Mutating a nanobody against the Vagococcus protease Prp

The surface that this nanobody covered on Prp, a ribosomal processing cysteine protease from Vagococcus, was an acidic loop together with nearby strand, loop and helix residues. All structures and binding effects described here were computed, and however reasonable they seem, they are not measurements.

Target sequence: MIDVAFTHNKQHQIVAFEMSGHAGSGPCGYDIVCAACSALSINTVNSISQLANFDLIVEVDDGYLFATLPEDITKEQLKISQILLSSLLIGLDEIEKEYSQFIQVTKN

Starting nanobody: QVQLQESGGGLVQAGGSLRLSCAVSGITISIYDMYWYRQAPGKQRELVAIIDTDGLTLYADSAKGRFTISRDNTKNTVYLQMDNLKPEDTAVYYCNAEGLVREYWGQGTQVTVSS

Folding the sequences together gives this model.
């Protein structure tokens, strides 16, 4: 199972997400749930870098991804990042609806 | 290491004044909203005042007209000027820095107002 957790601040803005585990939705190299989650999260990290002009603080390990906003971003950078992070959440929620036995999304 | 250190508390007679200071190290307060909270014995912690990164201030009803929050980003310090103090203002006063992602708390300073 893949565990995805989104962290919100007191203003209800997404400030971090964490992804851990393996879906087990197929044999090695054919795990469509893992592939979909990885594609969405990688695209989100790269899109924030290219479209909002700042980098998320990212930790990566085998079966693990953690990404968080830096403290010192502008209001415009924050706005763009919220759109892109919300898009990630929407995509992961839709995968969870279809593949609930392989992925769980938690909103903290 | 982020550290918020409150000072300026103490014992004062009703009607008196105190100025609290919160000296901050390990972060630059310019990107943090700064808060004063207080907690009286047997009560929940309550908001006293806010000053945001743009210098905009908000006060709890109990503090309006008597307390003034200010910030000096060059000294990395936040202040709470407390005038016309009442026995009901007796509490431990806490400084708080709230960033986009993280927040930090001081250890508190005791304010005691005698009648």
């Amino acid at each position: 199972m893949i565990d995805v957790a989104f962290t919100h601040n007191k203003q209800h803005q997404i400030v971090a997400f964490e992804m851990s585990g393996h879906a087990g939705s197929g044999p090695c190299g054919y795990d469509i749930v893992c592939a979909a989650c990885s594609a969405l999260s990688i695209n989100t990290v790269n899109s924030i870098s290219q479209l909002a002009n700042f980098d998320l603080i990212v930790e990566v390990d085998d079966g693990y991804l953690f990404a968080t906003l830096p403290e010192d971003i502008t209001k415009e950078q924050l706005k763009i990042s919220q759109i892109l992070l919300s898009s990630l959440l929407i995509g992961l929620d839709e995968i969870e609806k279809e593949y609930s036995q392989f992925i769980q999304v938690t909103k903290n | 290491q982020v550290q918020l250190q409150e000072s300026g508390g103490g014992l004062v007679q009703a009607g008196g004044s105190l100025r609290l200071s919160c000296a901050v190290s390990g972060i630059t307060i310019s990107i943090y909203d700064m808060y004063w909270y207080r907690q009286a014995p047997g009560k929940q912690r309550e908001l006293v005042a806010i000053i945001d990164t743009d210098g905009l201030t908000l006060y709890a009803d109990s503090a309006k007209g008597r307390f003034t929050i200010s910030r000096d980003n060059t000294k990395n310090t936040v202040y709470l000027q407390m005038d016309n103090l009442k026995p009901e203002d007796t509490a431990v006063y806490y400084c708080n820095a709230e960033g986009l992602v993280r927040e930090y708390w001081g250890q508190g300073t005791q304010v005691t107002v005698s009648s």

Residues are numbered sequentially along each chain, not by an antibody scheme. At the start, the binder's CDR1 met E71 and D72 in the target loop. Its CDR3 lay against target V15, L69, I73 and L78, hydrogen bonded to N9 and E71, and formed a salt bridge with K10. Every mutation below was made in the binder, and each variant was compared with the template, the best design up to that point.

1. R102->K was predicted to strengthen binding. This CDR3 position hydrogen bonded to target E71 through its backbone, both before and after the mutation. Lysine kept the positive charge in a slimmer side chain, but the contacts did not explain the gain. The variant became the template.

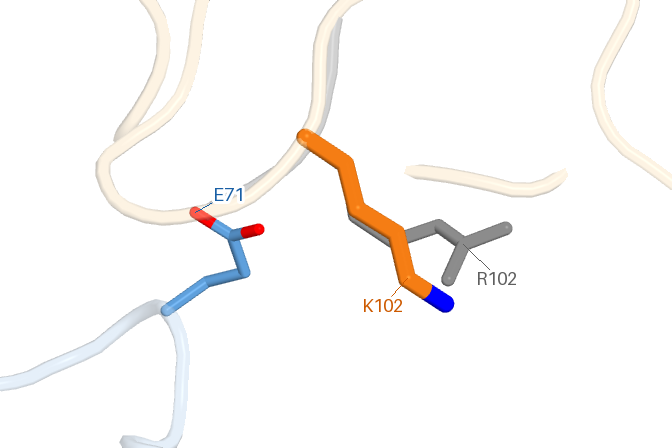
R102->K beside target E71, with the old side chain in gray, the new one in orange and target residues in blue. Throughout, dashed lines are the polar contacts of just the one model drawn; the text counts only contacts that most of the models share.

2. With I31->Y + Y32->H in CDR1, predicted binding was stronger. I31 had rested against target E71 and D72, whereas the larger tyrosine lay along D72, I73 and T74. H32 kept the old tyrosine's contact with E71 and added a hydrogen bond to D72. Nearby, binder I27 now met E71, and binder T28 bonded to D72 through both backbone and side chain. The loop as a whole seemed to fit better, though neither mutation could be credited alone. Both entered the template.

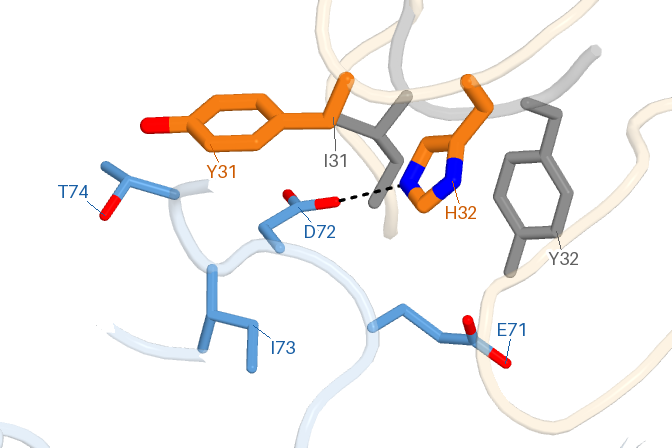
I31->Y + Y32->H with target E71, D72, I73 and T74.

3. L100->I left predicted binding about the same. Isoleucine preserved this CDR3 residue's backbone hydrogen bonds to target N9 and E71 and its packing against I73 and L78. It gave up packing with L69 and E71, and binder V101 lost target V15. The site apparently tolerated either hydrophobic shape, and the template kept leucine.

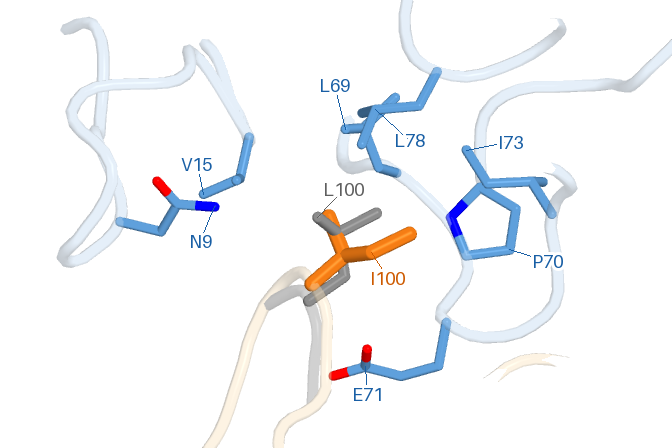
L100->I among target N9, V15, L69, P70, E71, I73 and L78.

4. T53->V made no appreciable difference to predicted binding. Threonine and the similarly sized valine each only grazed target K75 from CDR2, so the hydroxyl group probably had little to contribute here. The template was unchanged.

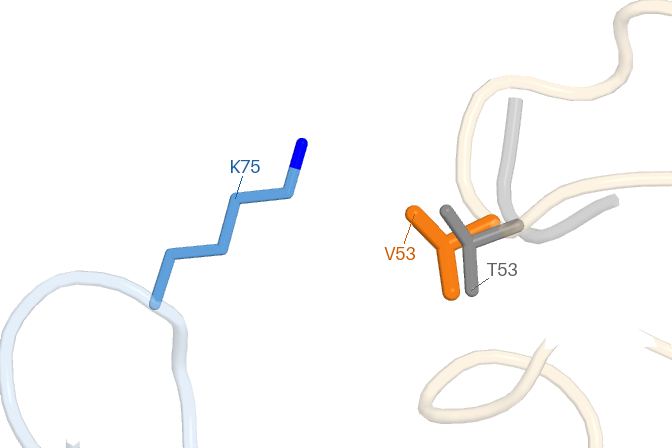
T53->V near target K75.

5. Y31->T + K102->R was predicted to weaken binding. The short threonine only brushed target D72, where tyrosine had covered D72, I73 and T74. Arginine kept the backbone bond to target E71 but undid the favorable mutation of variant 1. Either change could have contributed, and neither was kept.

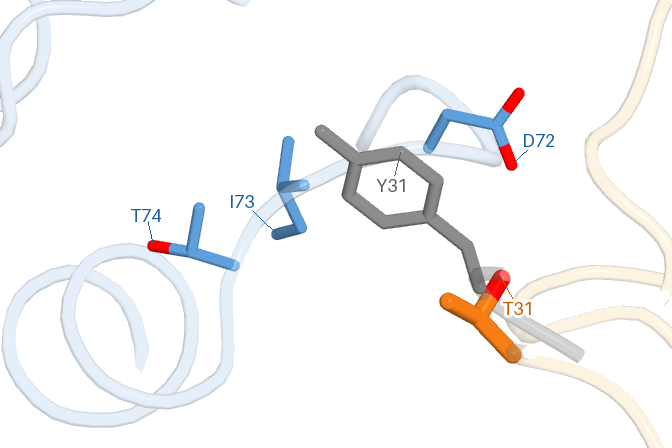
Y31->T with target D72, I73 and T74.

6. After I27->T, predicted binding was much weaker. Isoleucine in CDR1 had leaned against target E71. Threonine instead hydrogen bonded to D72, and binder V101 lost its contact with target V15. Glutamate has a nonpolar stem beneath its charge, and covering that stem may have been worth more than a new polar bond. I27 stayed.

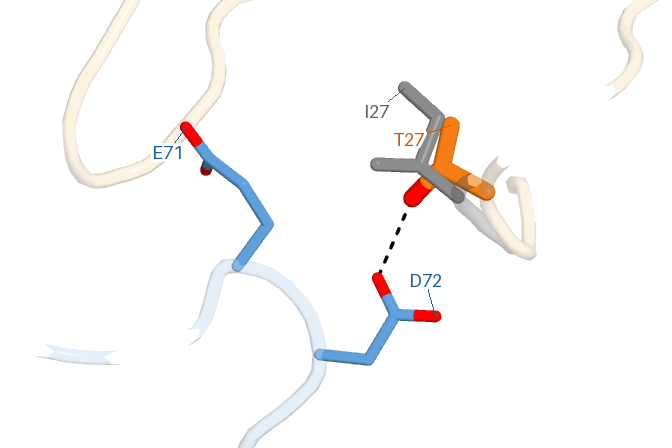
I27->T beside target E71 and D72.

7. T28->N + G99->K was predicted to weaken binding greatly. In the template, T28 had bonded to target D72 through backbone and side chain, while G99 in CDR3 lay at the fringe of target E71. The variant could not be placed reliably on the target, so its contacts were unknown. Asparagine might have disturbed the D72 bonds, or lysine might not have fitted where glycine had. The pair was discarded.

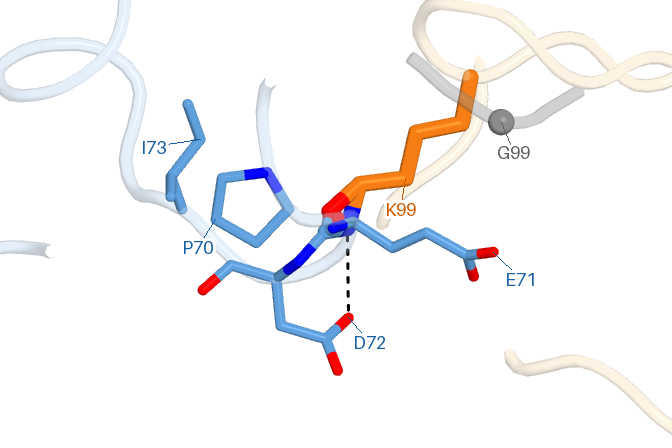
G99->K with target P70, E71, D72 and I73.

8. Predicted binding was essentially unchanged by L100->R + K102->A. R100 kept the backbone bonds to target N9 and E71, lost L69, and still lay against E71, I73 and L78, its long aliphatic stem perhaps standing in for leucine. It also bonded to the backbone of target I73, while binder H32 gained a bond to that of E71. A102 retained its own backbone bond to E71, which needed no long side chain. Opposing effects may have cancelled, and the template stood.

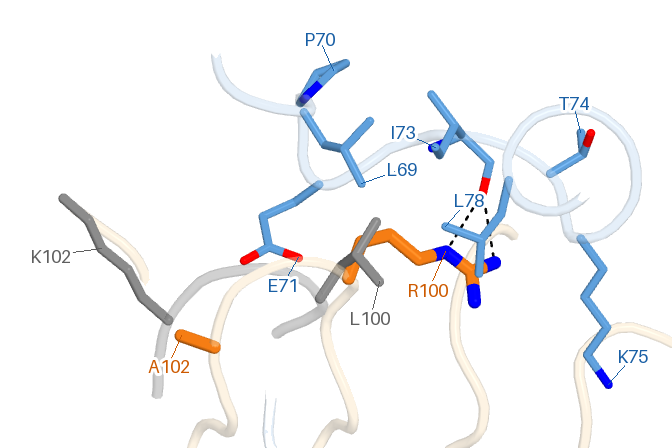
L100->R + K102->A with target L69, P70, E71, I73, T74, K75 and L78.

9. E98->F + V101->T in CDR3 gave weaker predicted binding. Position 98 remained peripheral: glutamate had skimmed target K10 and Q11, and phenylalanine skimmed only Q11. T101 kept target V15 and the backbone bond to E71, and added a side-chain bond to E71, but lost valine's packing against L69 and E71. Binder L100 also lost L69. Uncovering that hydrophobic residue was a plausible cost, although removing the charge at 98 might also have mattered. Neither mutation was retained.

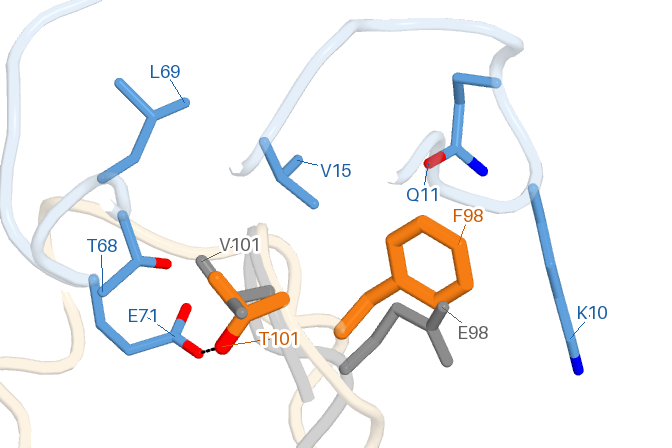
E98->F + V101->T with target K10, Q11, V15, T68, L69 and E71.

10. Y31->T on its own was predicted to weaken binding. As in variant 5, broad contact with target D72, I73 and T74 shrank to a glancing one with D72. This mutation was thus sufficient for a loss, probably because threonine could not span the surface that the aromatic ring had covered. Y31 remained.

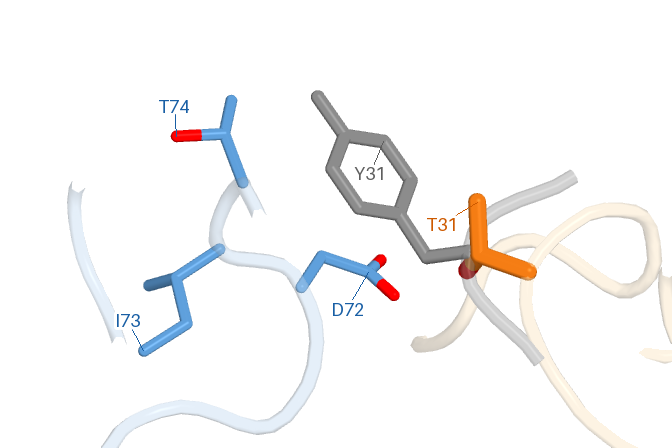
Y31->T alongside target D72, I73 and T74.

11. For Y31->K + H32->Y, predicted binding was far weaker. K31 formed a salt bridge with target D72 in place of the ring's packing, and Y32 found no stable partner where histidine had engaged E71 and D72. Binder I27 and T28 lost their hold on those same residues, while binder Y37 and E98 met target K10, suggesting a shifted pose. Pairing opposite charges did not appear to make up for the disrupted CDR1 fit, and the template was retained.

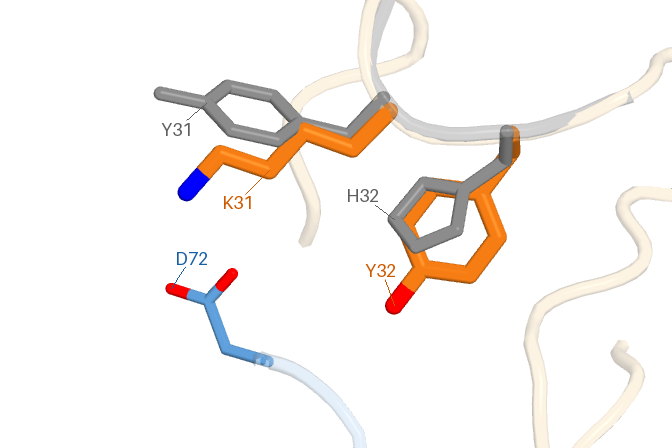
Y31->K + H32->Y near target D72, with the old binder superimposed on the new pose.

12. T28->V + Y31->G weakened predicted binding. V28 kept the backbone bond to target D72 but, lacking a hydroxyl, replaced the side-chain bond with simple packing. G31 had no side chain to cover target D72, I73 and T74. Since shortening residue 31 had already been costly alone, the role of valine was unresolved. The variant was set aside.

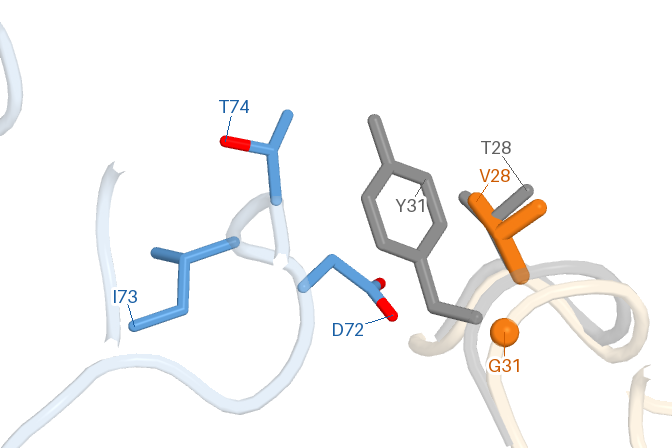
T28->V + Y31->G with target D72, I73 and T74.

13. L100->I + V101->H was predicted to strengthen binding. Like valine, H101 lay against target V15 and L69 and made a backbone bond to E71, but its ring also hydrogen bonded to T68, E71 and the backbone of L69. I100 kept its backbone bonds and traded target L78 for V15. Elsewhere, binder H32 bonded to the E71 backbone, binder D33 formed a salt bridge with target K75, and binder K102 lost its bond to E71. Because L100->I alone had been neutral, histidine's combination of packing and polar bonds was the likelier cause, possibly aided by isoleucine. This variant became the template.

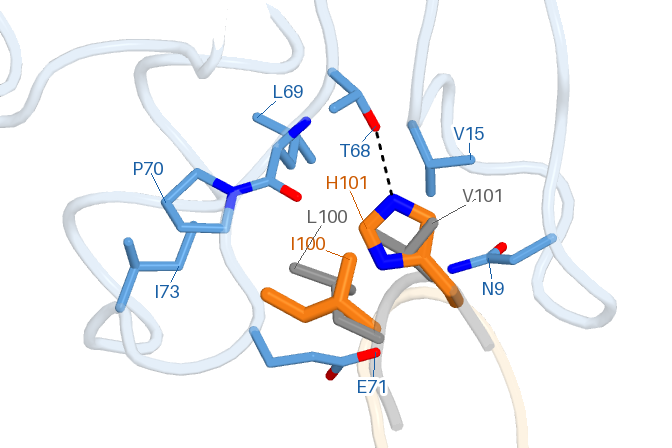
L100->I + V101->H among target N9, V15, T68, L69, P70, E71 and I73.

14. With I100->P, predicted binding was weaker. Proline kept the backbone bond to target N9 and still touched E71, but lost V15, L69 and I73. The backbone bonds from binder residues 100 and 101 to E71 both disappeared. Proline has no amide hydrogen to donate and restricts the chain's shape, which could account for these losses. I100 was kept.

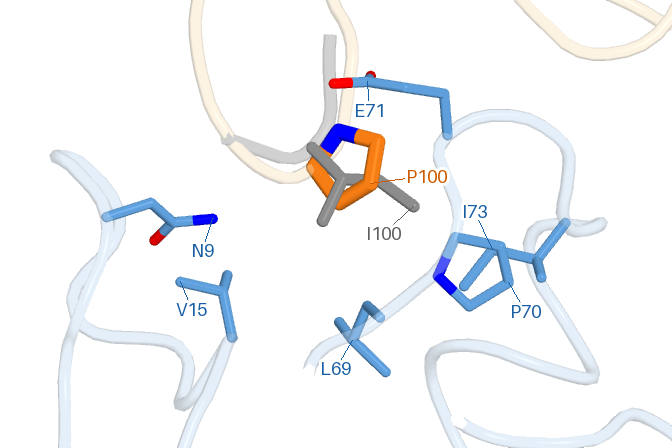
I100->P with target N9, V15, L69, P70, E71 and I73.

15. T28->S + Y31->N made predicted binding much weaker. Serine, despite its hydroxyl, retained only the backbone bond to target D72, and asparagine reached I73 but not D72 or T74. A new hydrogen bond from binder T53 to target K75 did not compensate. Both mutations loosened the hold on D72, a likely source of the loss, and neither was adopted.

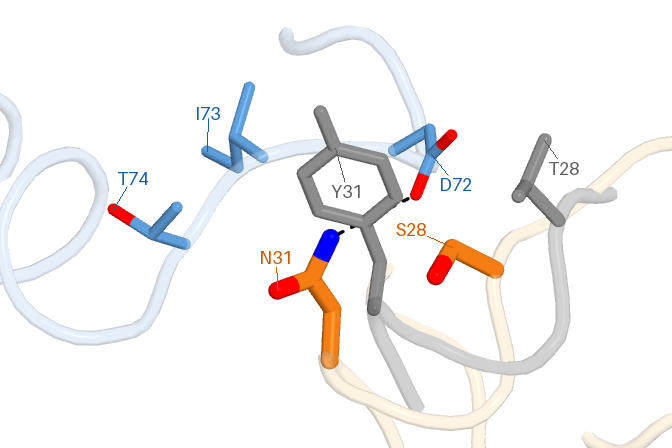
T28->S + Y31->N beside target D72, I73 and T74.

16. I27->K + I100->N was predicted to weaken binding sharply. K27 made only marginal contact with target E71 and D72, despite their opposite charge. N100 kept its backbone bonds and added bonds to the backbone of target P70 and E71, but gave up isoleucine's packing against V15, L69, E71 and I73. Binder Y104 also lost its packing with E71. Polar groups seemed poor substitutes for nonpolar contact, though the two effects could not be separated. The template held.

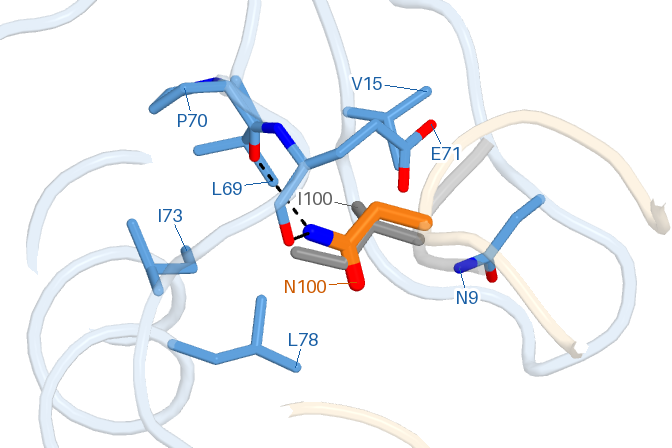
I100->N among target N9, V15, L69, P70, E71, I73 and L78.

17. Predicted binding was also far weaker with I27->D + T28->L. D27 lost isoleucine's contact with target E71, and its charge may have been repelled by the acidic loop. L28 rested against target E71 and D72 but made neither of threonine's bonds to D72, and binder H32 lost its D72 bond too. Moving the hydrophobic side chain along by one position did not preserve the fit, and the pair was dropped.

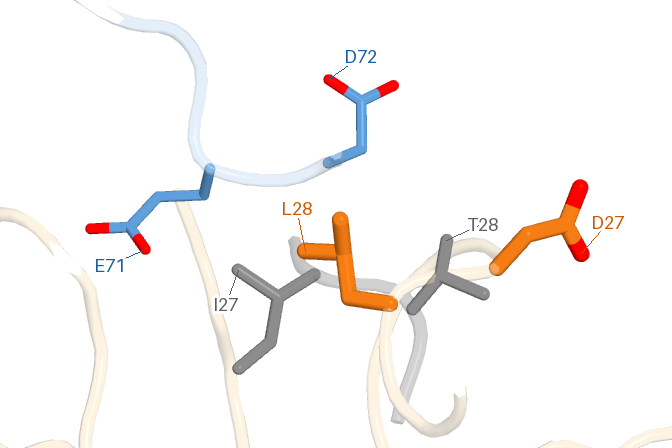
I27->D + T28->L near target E71 and D72.

18. I100->L + Y104->H resulted in weaker predicted binding. Leucine kept the backbone bonds and exchanged target V15 for L78. Y104 in CDR3 had both covered and hydrogen bonded to target E71, which the shorter histidine hardly reached. Leucine and isoleucine had been comparable in variant 3, pointing to the lost tyrosine, although that comparison preceded H101. The template was unchanged.

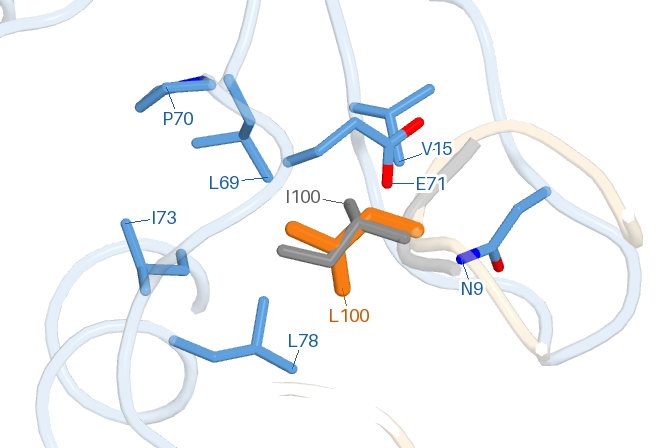
I100->L with target N9, V15, L69, P70, E71, I73 and L78.

19. H32->S + E98->I was predicted to weaken binding substantially. Serine made no lasting contact, whereas histidine had lain against target E71 and bonded to its backbone and to D72. Binder I27 lost E71 and binder H101 lost its bond to target T68, while binder T53 settled against target K75. Position 98 only skimmed target Q11 with either side chain, so losing H32 was the more likely, though unproven, cause. Neither mutation was carried forward.

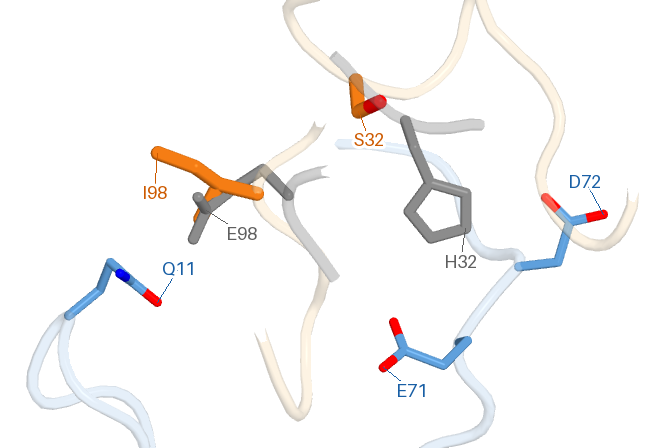
H32->S + E98->I with target Q11, E71 and D72.

The best design overall was variant 13, which differed from the start by I31->Y + Y32->H + L100->I + V101->H + R102->K. Its predicted binding was much stronger than that of the starting nanobody, and its interface was modelled with confidence.

Final nanobody: QVQLQESGGGLVQAGGSLRLSCAVSGITISYHDMYWYRQAPGKQRELVAIIDTDGLTLYADSAKGRFTISRDNTKNTVYLQMDNLKPEDTAVYYCNAEGIHKEYWGQGTQVTVSS

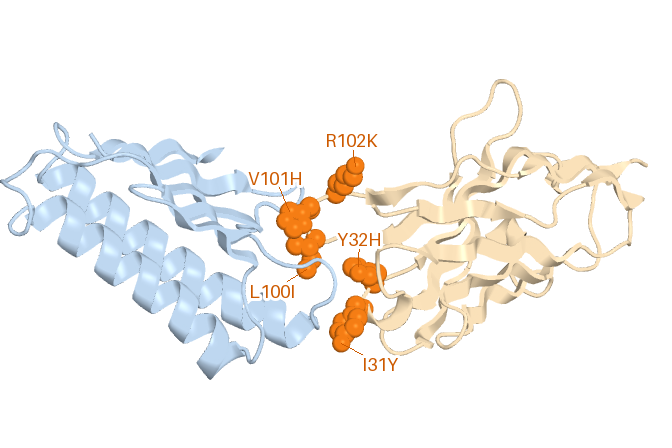
The final complex, with the target in pale blue, the binder in pale orange and the side chains that differ from the start as orange spheres.

The predictions favored a binder that enclosed target E71 and D72 with both packing and hydrogen bonds. In CDR1, this meant hydrophobic isoleucine at 27 against E71, threonine at 28 bonding to D72, a broad aromatic ring at 31 across D72 to T74, and histidine at 32 engaging both acids. D33 added a salt bridge to target K75, but was never varied.

In CDR3, the predictions favored a side chain with ample nonpolar length at 100, on a backbone free to bond to target N9 and E71. Histidine at 101 covered target V15 and L69 while bonding to T68 and E71, and tyrosine at 104 reached E71. Lysine was preferred to arginine at 102, for reasons the contacts did not reveal. The changes to avoid were polar or charged residues at 27, small residues at 31 and proline at 100. Replacements of T28, H32, G99 and Y104 also warranted caution, although each appeared only alongside another mutation. Acidic as the target loop was, an added positive charge or an isolated hydrogen bond was no dependable substitute for close packing.